Scientist: The target is a PWI domain-containing protein from Enterobacteriaceae, possibly just one domain of it: MKQTSAEEFIEIWNRQKKKEGDAIQQAAPSMIPNILGKAVVTLISQNQQLTTESLINYLEDQLQRTQGNLLESWNQTALQFLKDSASPK

The starting design is a 69-residue minibinder: MKSLLEEFLEYRESTMKELRSKLKKFKEASENVSSSFISALQRIIDLIEKGFKKLADMFRKLYLEELNN

How does it sit on the target?

Colleague: It lays two helices across a mostly helical surface. Along the first, binder L4 meets target E20, I24 and L70, F8 meets W74, L19 meets K38 and V41, and F26 reaches I44 and S45. After a loop, the second helix runs back, with binder F37 and L41 on target I44, F52 and L55 on M31, and F59 on A23 and W74. These structures, and all the outcomes, are computed predictions rather than laboratory measurements.

Scientist: Does the binder's F26L variant lose or gain affinity relative to the start?

Colleague: Neither, by prediction. Phenylalanine rests against target I44 and S45, whereas leucine only grazes I44, and binder E7 loses its contact with target L70. The aromatic ring seems dispensable, but the starting design remains the current lead.

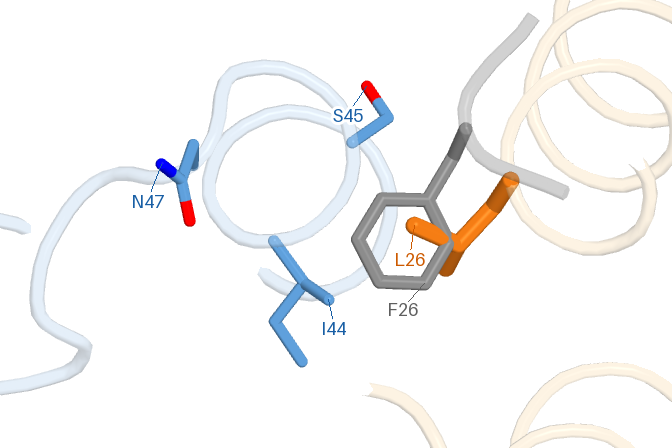
F26L beside target I44, S45 and N47, with the old side chain gray, the new one orange and target residues blue. Only one of the repeated predictions is pictured each time, with dashes for its possible hydrogen bonds; the discussion ignores those that don't recur across predictions.

Scientist: Any binding penalty from E7I?

Colleague: Yes, a penalty is predicted. This first-helix glutamate lies against target L70, and with isoleucine the binder has no reliable placement. A greasy side chain might seem a natural partner for leucine, so the contacts don't explain the loss.

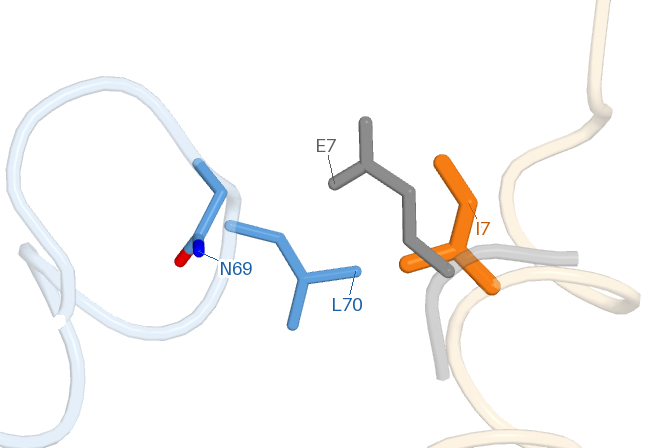
E7I near target N69 and L70.

Scientist: Is the F52Q variant a stronger binder?

Colleague: No, it is predicted to be much weaker. F52, in the second helix, covers target M31, and the glutamine variant cannot be positioned with confidence. Aromatic rings pair well with methionine, and a polar amide probably cannot replace that packing.

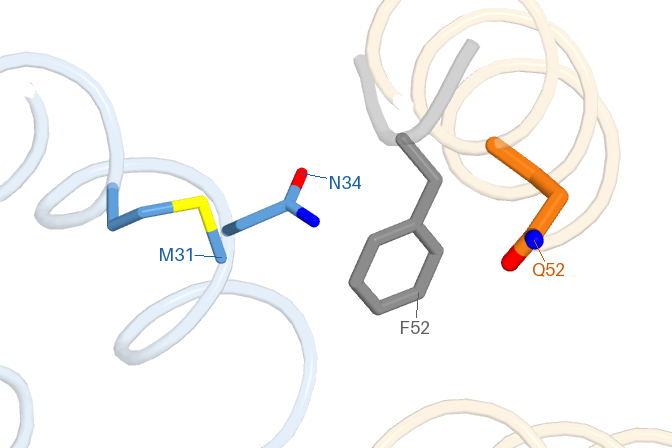
F52Q laid onto the earlier design's pose, with target M31 and N34.

Scientist: Suppose I say F26V would impair recognition of the target. True?

Colleague: Not true; predicted recognition improves, and this becomes the current lead. Valine keeps the contacts with target I44 and S45. Elsewhere, binder E18 gains a salt bridge to target K38, while the binder's own I44 leaves target V41. A compact side chain may let the first helix settle more favorably, though leucine shows that removing the ring isn't enough.

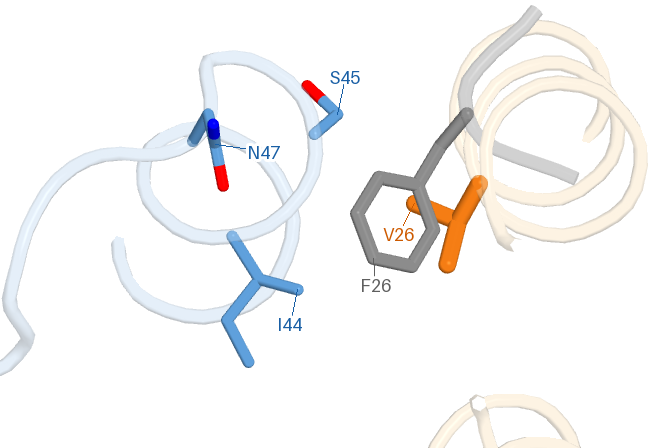
F26V with target I44, S45 and N47.

Scientist: How does F52K fare compared with the current lead?

Colleague: Far worse in the prediction. The ring against target M31 is gone, and no dependable bound arrangement emerges. Lysine has a long hydrocarbon stem but ends in a charge. Taken with glutamine, it suggests that this spot needs a nonpolar side chain.

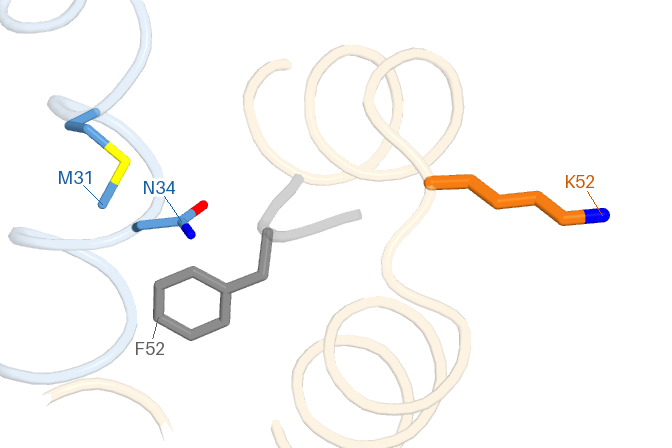
F52K superimposed on the earlier design's pose, beside target M31 and N34.

Scientist: Does V33Y lose or gain affinity?

Colleague: It gains predicted affinity and joins F26V in the current lead. Valine, in the loop between the helices, has no consistent contact with the target. Tyrosine reaches target I44, lies against it, and hydrogen-bonds to its backbone and to target N47. A long ring with a hydroxyl tip seems well suited to a place where nonpolar surface adjoins polar groups.

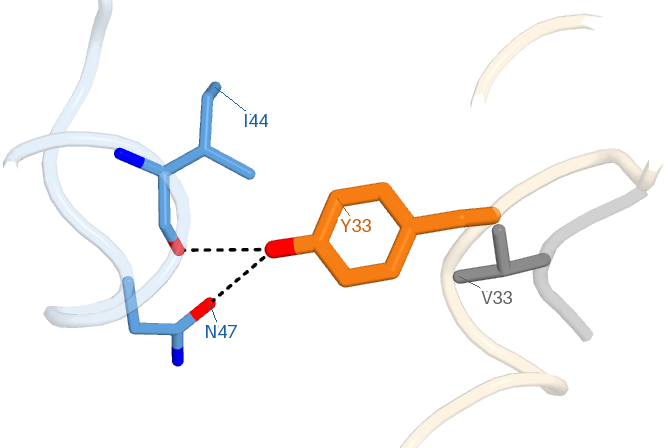
V33Y with target I44 and N47.

Scientist: Is there a binding penalty from T15P?

Colleague: Yes, a large one is predicted. Threonine sits within the first helix, against target K38, and with proline the binder's placement is uncertain. Proline lacks the backbone hydrogen that a helix needs, so it likely distorts the scaffold holding the neighboring contacts.

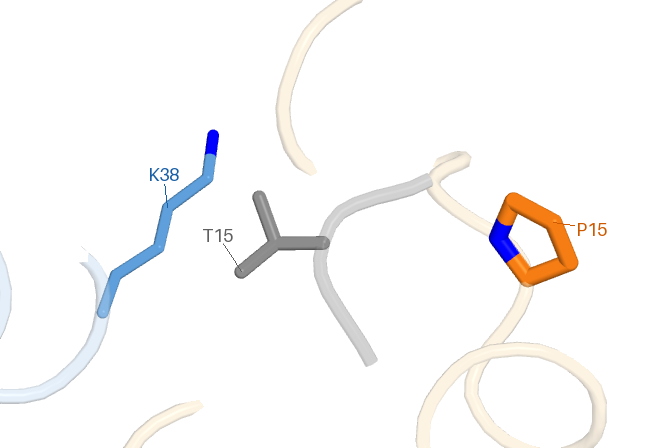
T15P laid onto the earlier design's pose, near target K38.

Scientist: Does E7I, made on the current lead, give a stronger binder?

Colleague: No, a much weaker one, as modelled. Glutamate again touches target L70, and isoleucine again leaves no trustworthy pose. Losing the charge or putting a beta-branched residue in the helix could be responsible in both backgrounds, but these variants can't separate the two.

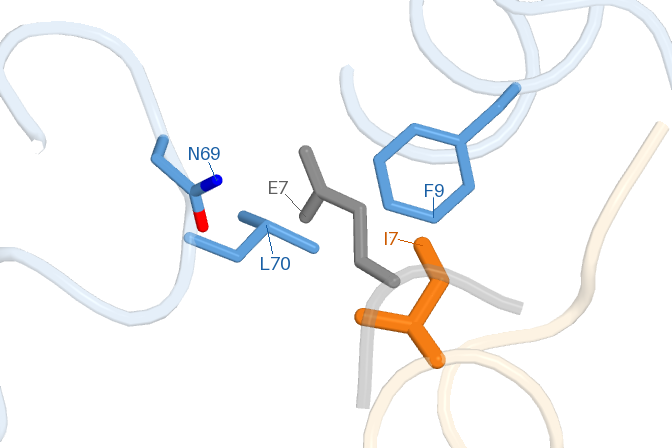
E7I with target F9, N69 and L70.

Scientist: True or false: L19K would impair recognition.

Colleague: True, predicted recognition suffers badly. This first-helix leucine nestles against target K38 and V41, and the lysine variant finds no convincing fit. It would put a positive charge beside another lysine and a nonpolar valine, which is probably unfavorable on both sides.

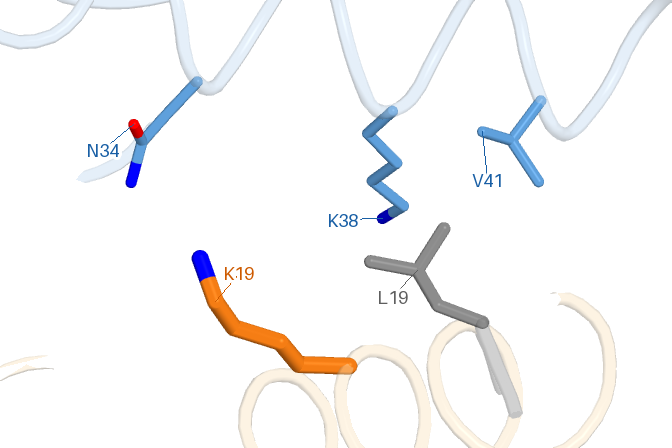
L19K overlaid on the earlier design's pose, with target N34, K38 and V41.

Scientist: And how does L19F fare?

Colleague: It is predicted to fare far worse than the current lead. Leucine's fit against target K38 and V41 gives way to an uncertain pose. Since phenylalanine is also hydrophobic, size or shape probably matters here too, and the rigid ring may not fit.

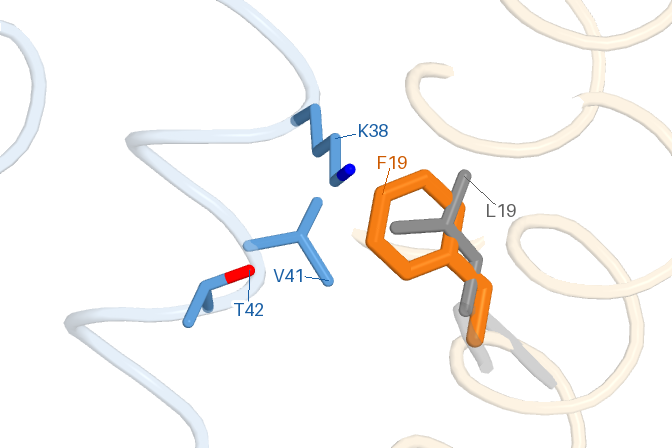
L19F near target K38, V41 and T42.

Scientist: Is affinity lost or gained with K22T?

Colleague: A great deal of predicted affinity is lost. From the first helix, lysine lies along target T42 and S45 and hydrogen-bonds to T42. Threonine touches V41 and S45 but gives up T42. Binder V26 also loses target S45, and Y33 loses its packing on target I44 and its bond to N47. Lysine's reach may steady this whole end of the interface.

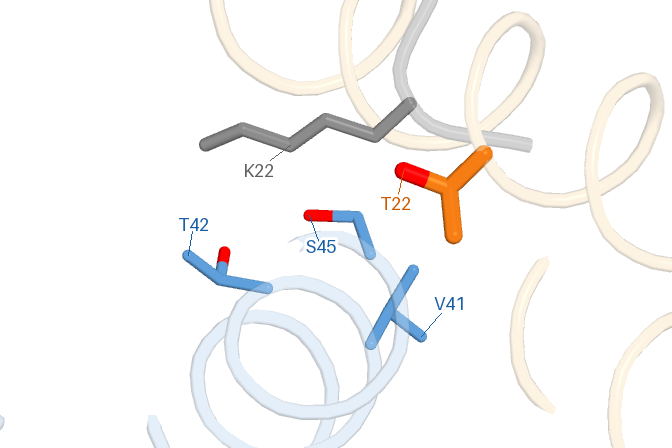
K22T with target V41, T42 and S45.

Scientist: Does R12M carry a binding penalty?

Colleague: Yes, the prediction shows one. Neither arginine nor methionine at this first-helix position holds a lasting contact with the target, although distant binder E66 comes away from target Q16. The contacts offer no clear explanation, so the effect may be indirect.

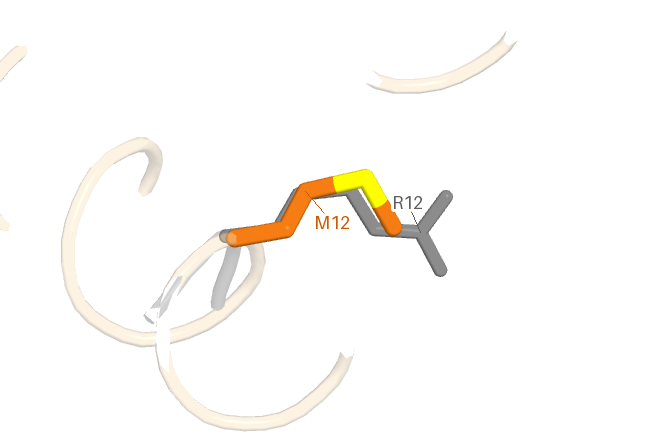
R12M, with no target residue close enough to be drawn.

Scientist: Is the F37T variant a stronger binder?

Colleague: Yes, it is predicted to be stronger, and the change is carried forward. In the second helix, phenylalanine presses on target I44, which threonine hardly reaches. However, binder L41 and I44 both gain contact with target V41, and Y33 trades its hydrogen bond to target N47 for one to the backbone of S45. Removing bulk may let the neighbors sit closer.

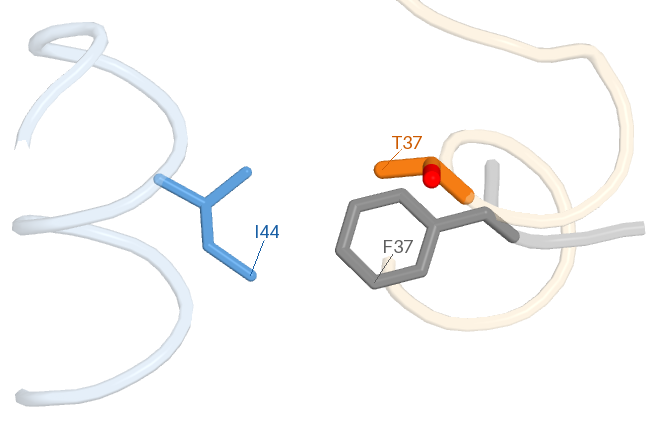
F37T beside target I44.

Scientist: Would it be true to say L55V impairs recognition?

Colleague: No, modelled recognition improves, so the current lead takes on L55V too. This second-helix leucine touches target A27, M31 and W74, and valine keeps A27 and M31. Meanwhile, binder F8 gains target M31, and binder M58 gains target Q26. Here too, a smaller residue seems to make room for the packing around it.

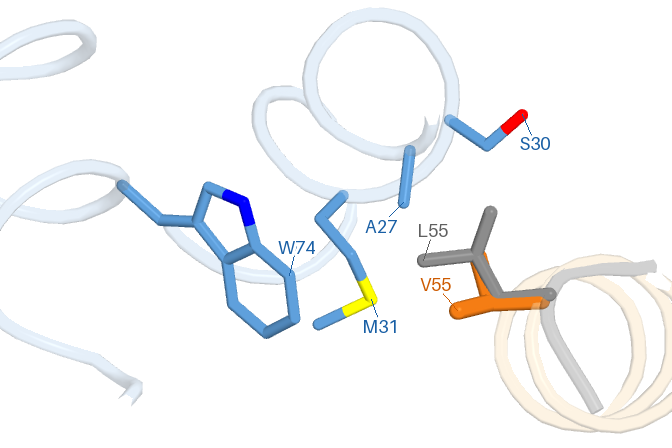
L55V among target A27, S30, M31 and W74.

Scientist: How does M58F compare with the current lead?

Colleague: It fares about equally in the prediction, so methionine stays. The contacts of this second-helix position shift from target Q26 and A27 to A23 and Q26. That looks like an even exchange of packing.

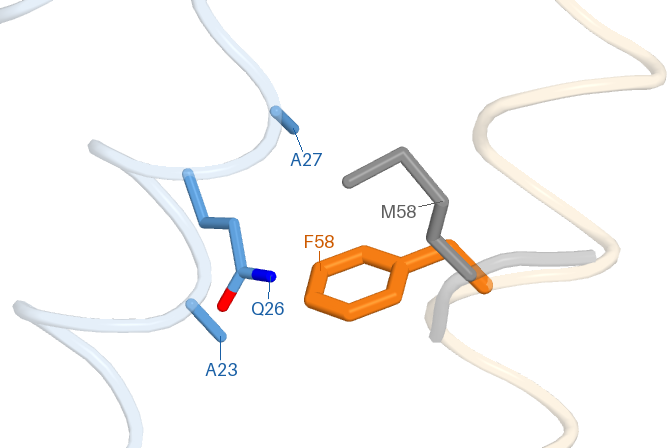
M58F with target A23, Q26 and A27.

Scientist: Does F59K gain affinity or lose it?

Colleague: It loses predicted affinity heavily. The ring, late in the second helix, fits against target A23, A27 and W74. Lysine touches A23 and I24 instead. Binder F8, V55 and M58 also lose target M31, A27 and Q26, respectively, although T15 picks up target K38. A flexible, charged side chain appears to unsettle this hydrophobic cluster.

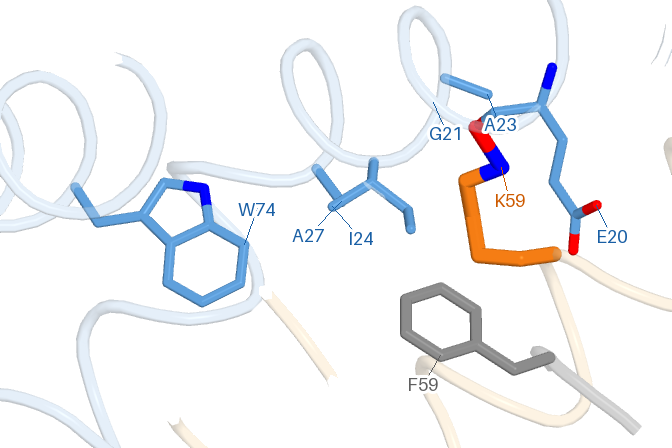
F59K among target E20, A23, I24, A27 and W74.

Scientist: Any binding penalty from L19M?

Colleague: None is predicted, and no bonus either, so leucine is retained. Methionine meets the same target residues, K38 and V41. Alongside the lysine and phenylalanine variants, this suggests the position needs an uncharged, nonaromatic side chain of roughly leucine's size.

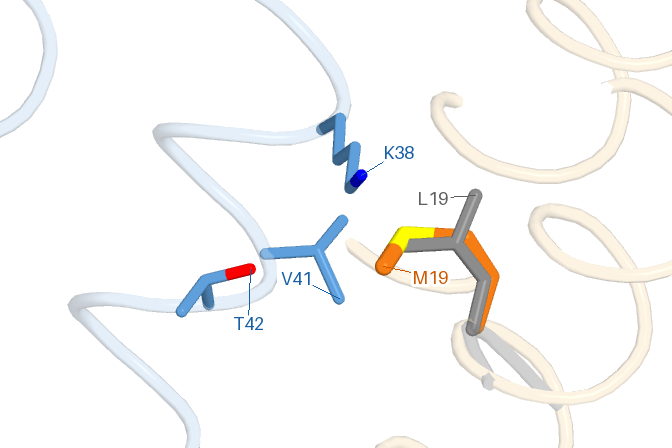
L19M near target K38, V41 and T42.

Scientist: Does L4Q make a stronger binder?

Colleague: No, it is expected to be weaker. Near the start of the first helix, glutamine keeps leucine's contacts with target E20 and I24 and adds a backbone hydrogen bond with E20. Farther away, binder F8 loses target M31, V55 shifts from target A27 to W74, M58 shifts from target Q26 to A23, and T15 gains target K38. The new bond apparently doesn't repay the rearrangement, or the cost of a polar group beside I24.

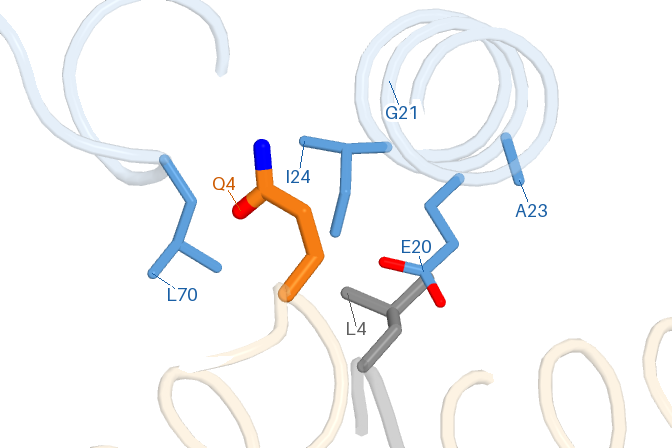
L4Q with target E20, A23, I24 and L70.

Scientist: Suppose I claim E18Y would impair recognition. True?

Colleague: Not true; predicted recognition holds steady, and the current lead keeps its glutamate. In the first helix, tyrosine replaces the salt bridge to target K38 with packing against that lysine and a hydrogen bond to target T42. Binder L4 gains a backbone hydrogen bond with target E20, but K22 loses its packing on target T42, and I45 loses target V41. The gains and losses seem to cancel.

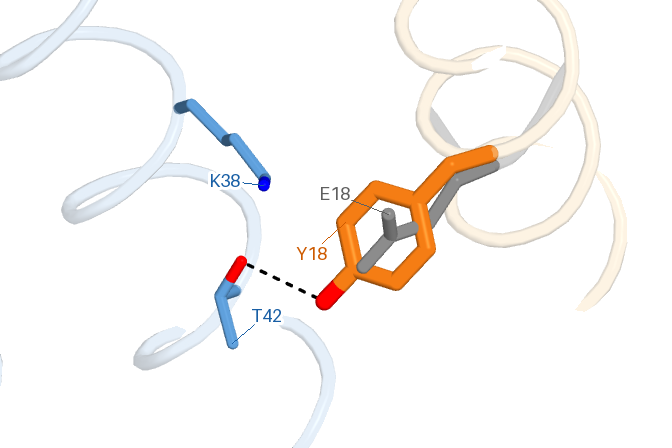
E18Y beside target K38 and T42.

Scientist: Which design comes out best overall?

Colleague: The one carrying F26V, V33Y, F37T and L55V: MKSLLEEFLEYRESTMKELRSKLKKVKEASENYSSSTISALQRIIDLIEKGFKKVADMFRKLYLEELNN

It is predicted to bind far better than the start, and its interface is modelled with confidence.

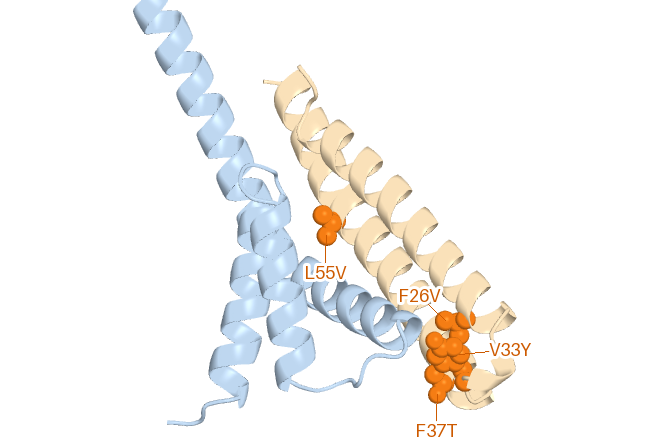
The whole final complex, with the target pale blue, the binder pale orange and the side chains that differ from the start as orange spheres.

Scientist: So what does this target want from a binder?

Colleague: The predictions favor hydrophobic cover over two patches. Around target A23, A27, M31 and W74, they favor aromatic rings at binder 52 and 59, a compact valine at 55, and either methionine or phenylalanine at 58. Binder F8 shares that patch, though no variant tests it, and nearby position 4 does better as leucine than as glutamine. Around target V41, they favor leucine or methionine at binder 19, with binder L41, I44 and I45 packing alongside.

Near target I44 and S45, they favor small side chains, valine at binder 26 and threonine at 37, and a tyrosine at 33 that reaches from the loop to the target's backbone. Binder K22 is worth keeping for its reach to target T42, while position 18 can meet target K38 with either glutamate or tyrosine.

They disfavor polar or charged replacements in the hydrophobic patches, phenylalanine at 19, and proline within the first helix. They also caution against assuming that charged residues such as binder E7 and R12 can be made greasy at no cost. Here a side chain seems to be worth as much for how it lets its neighbors sit as for what it touches itself.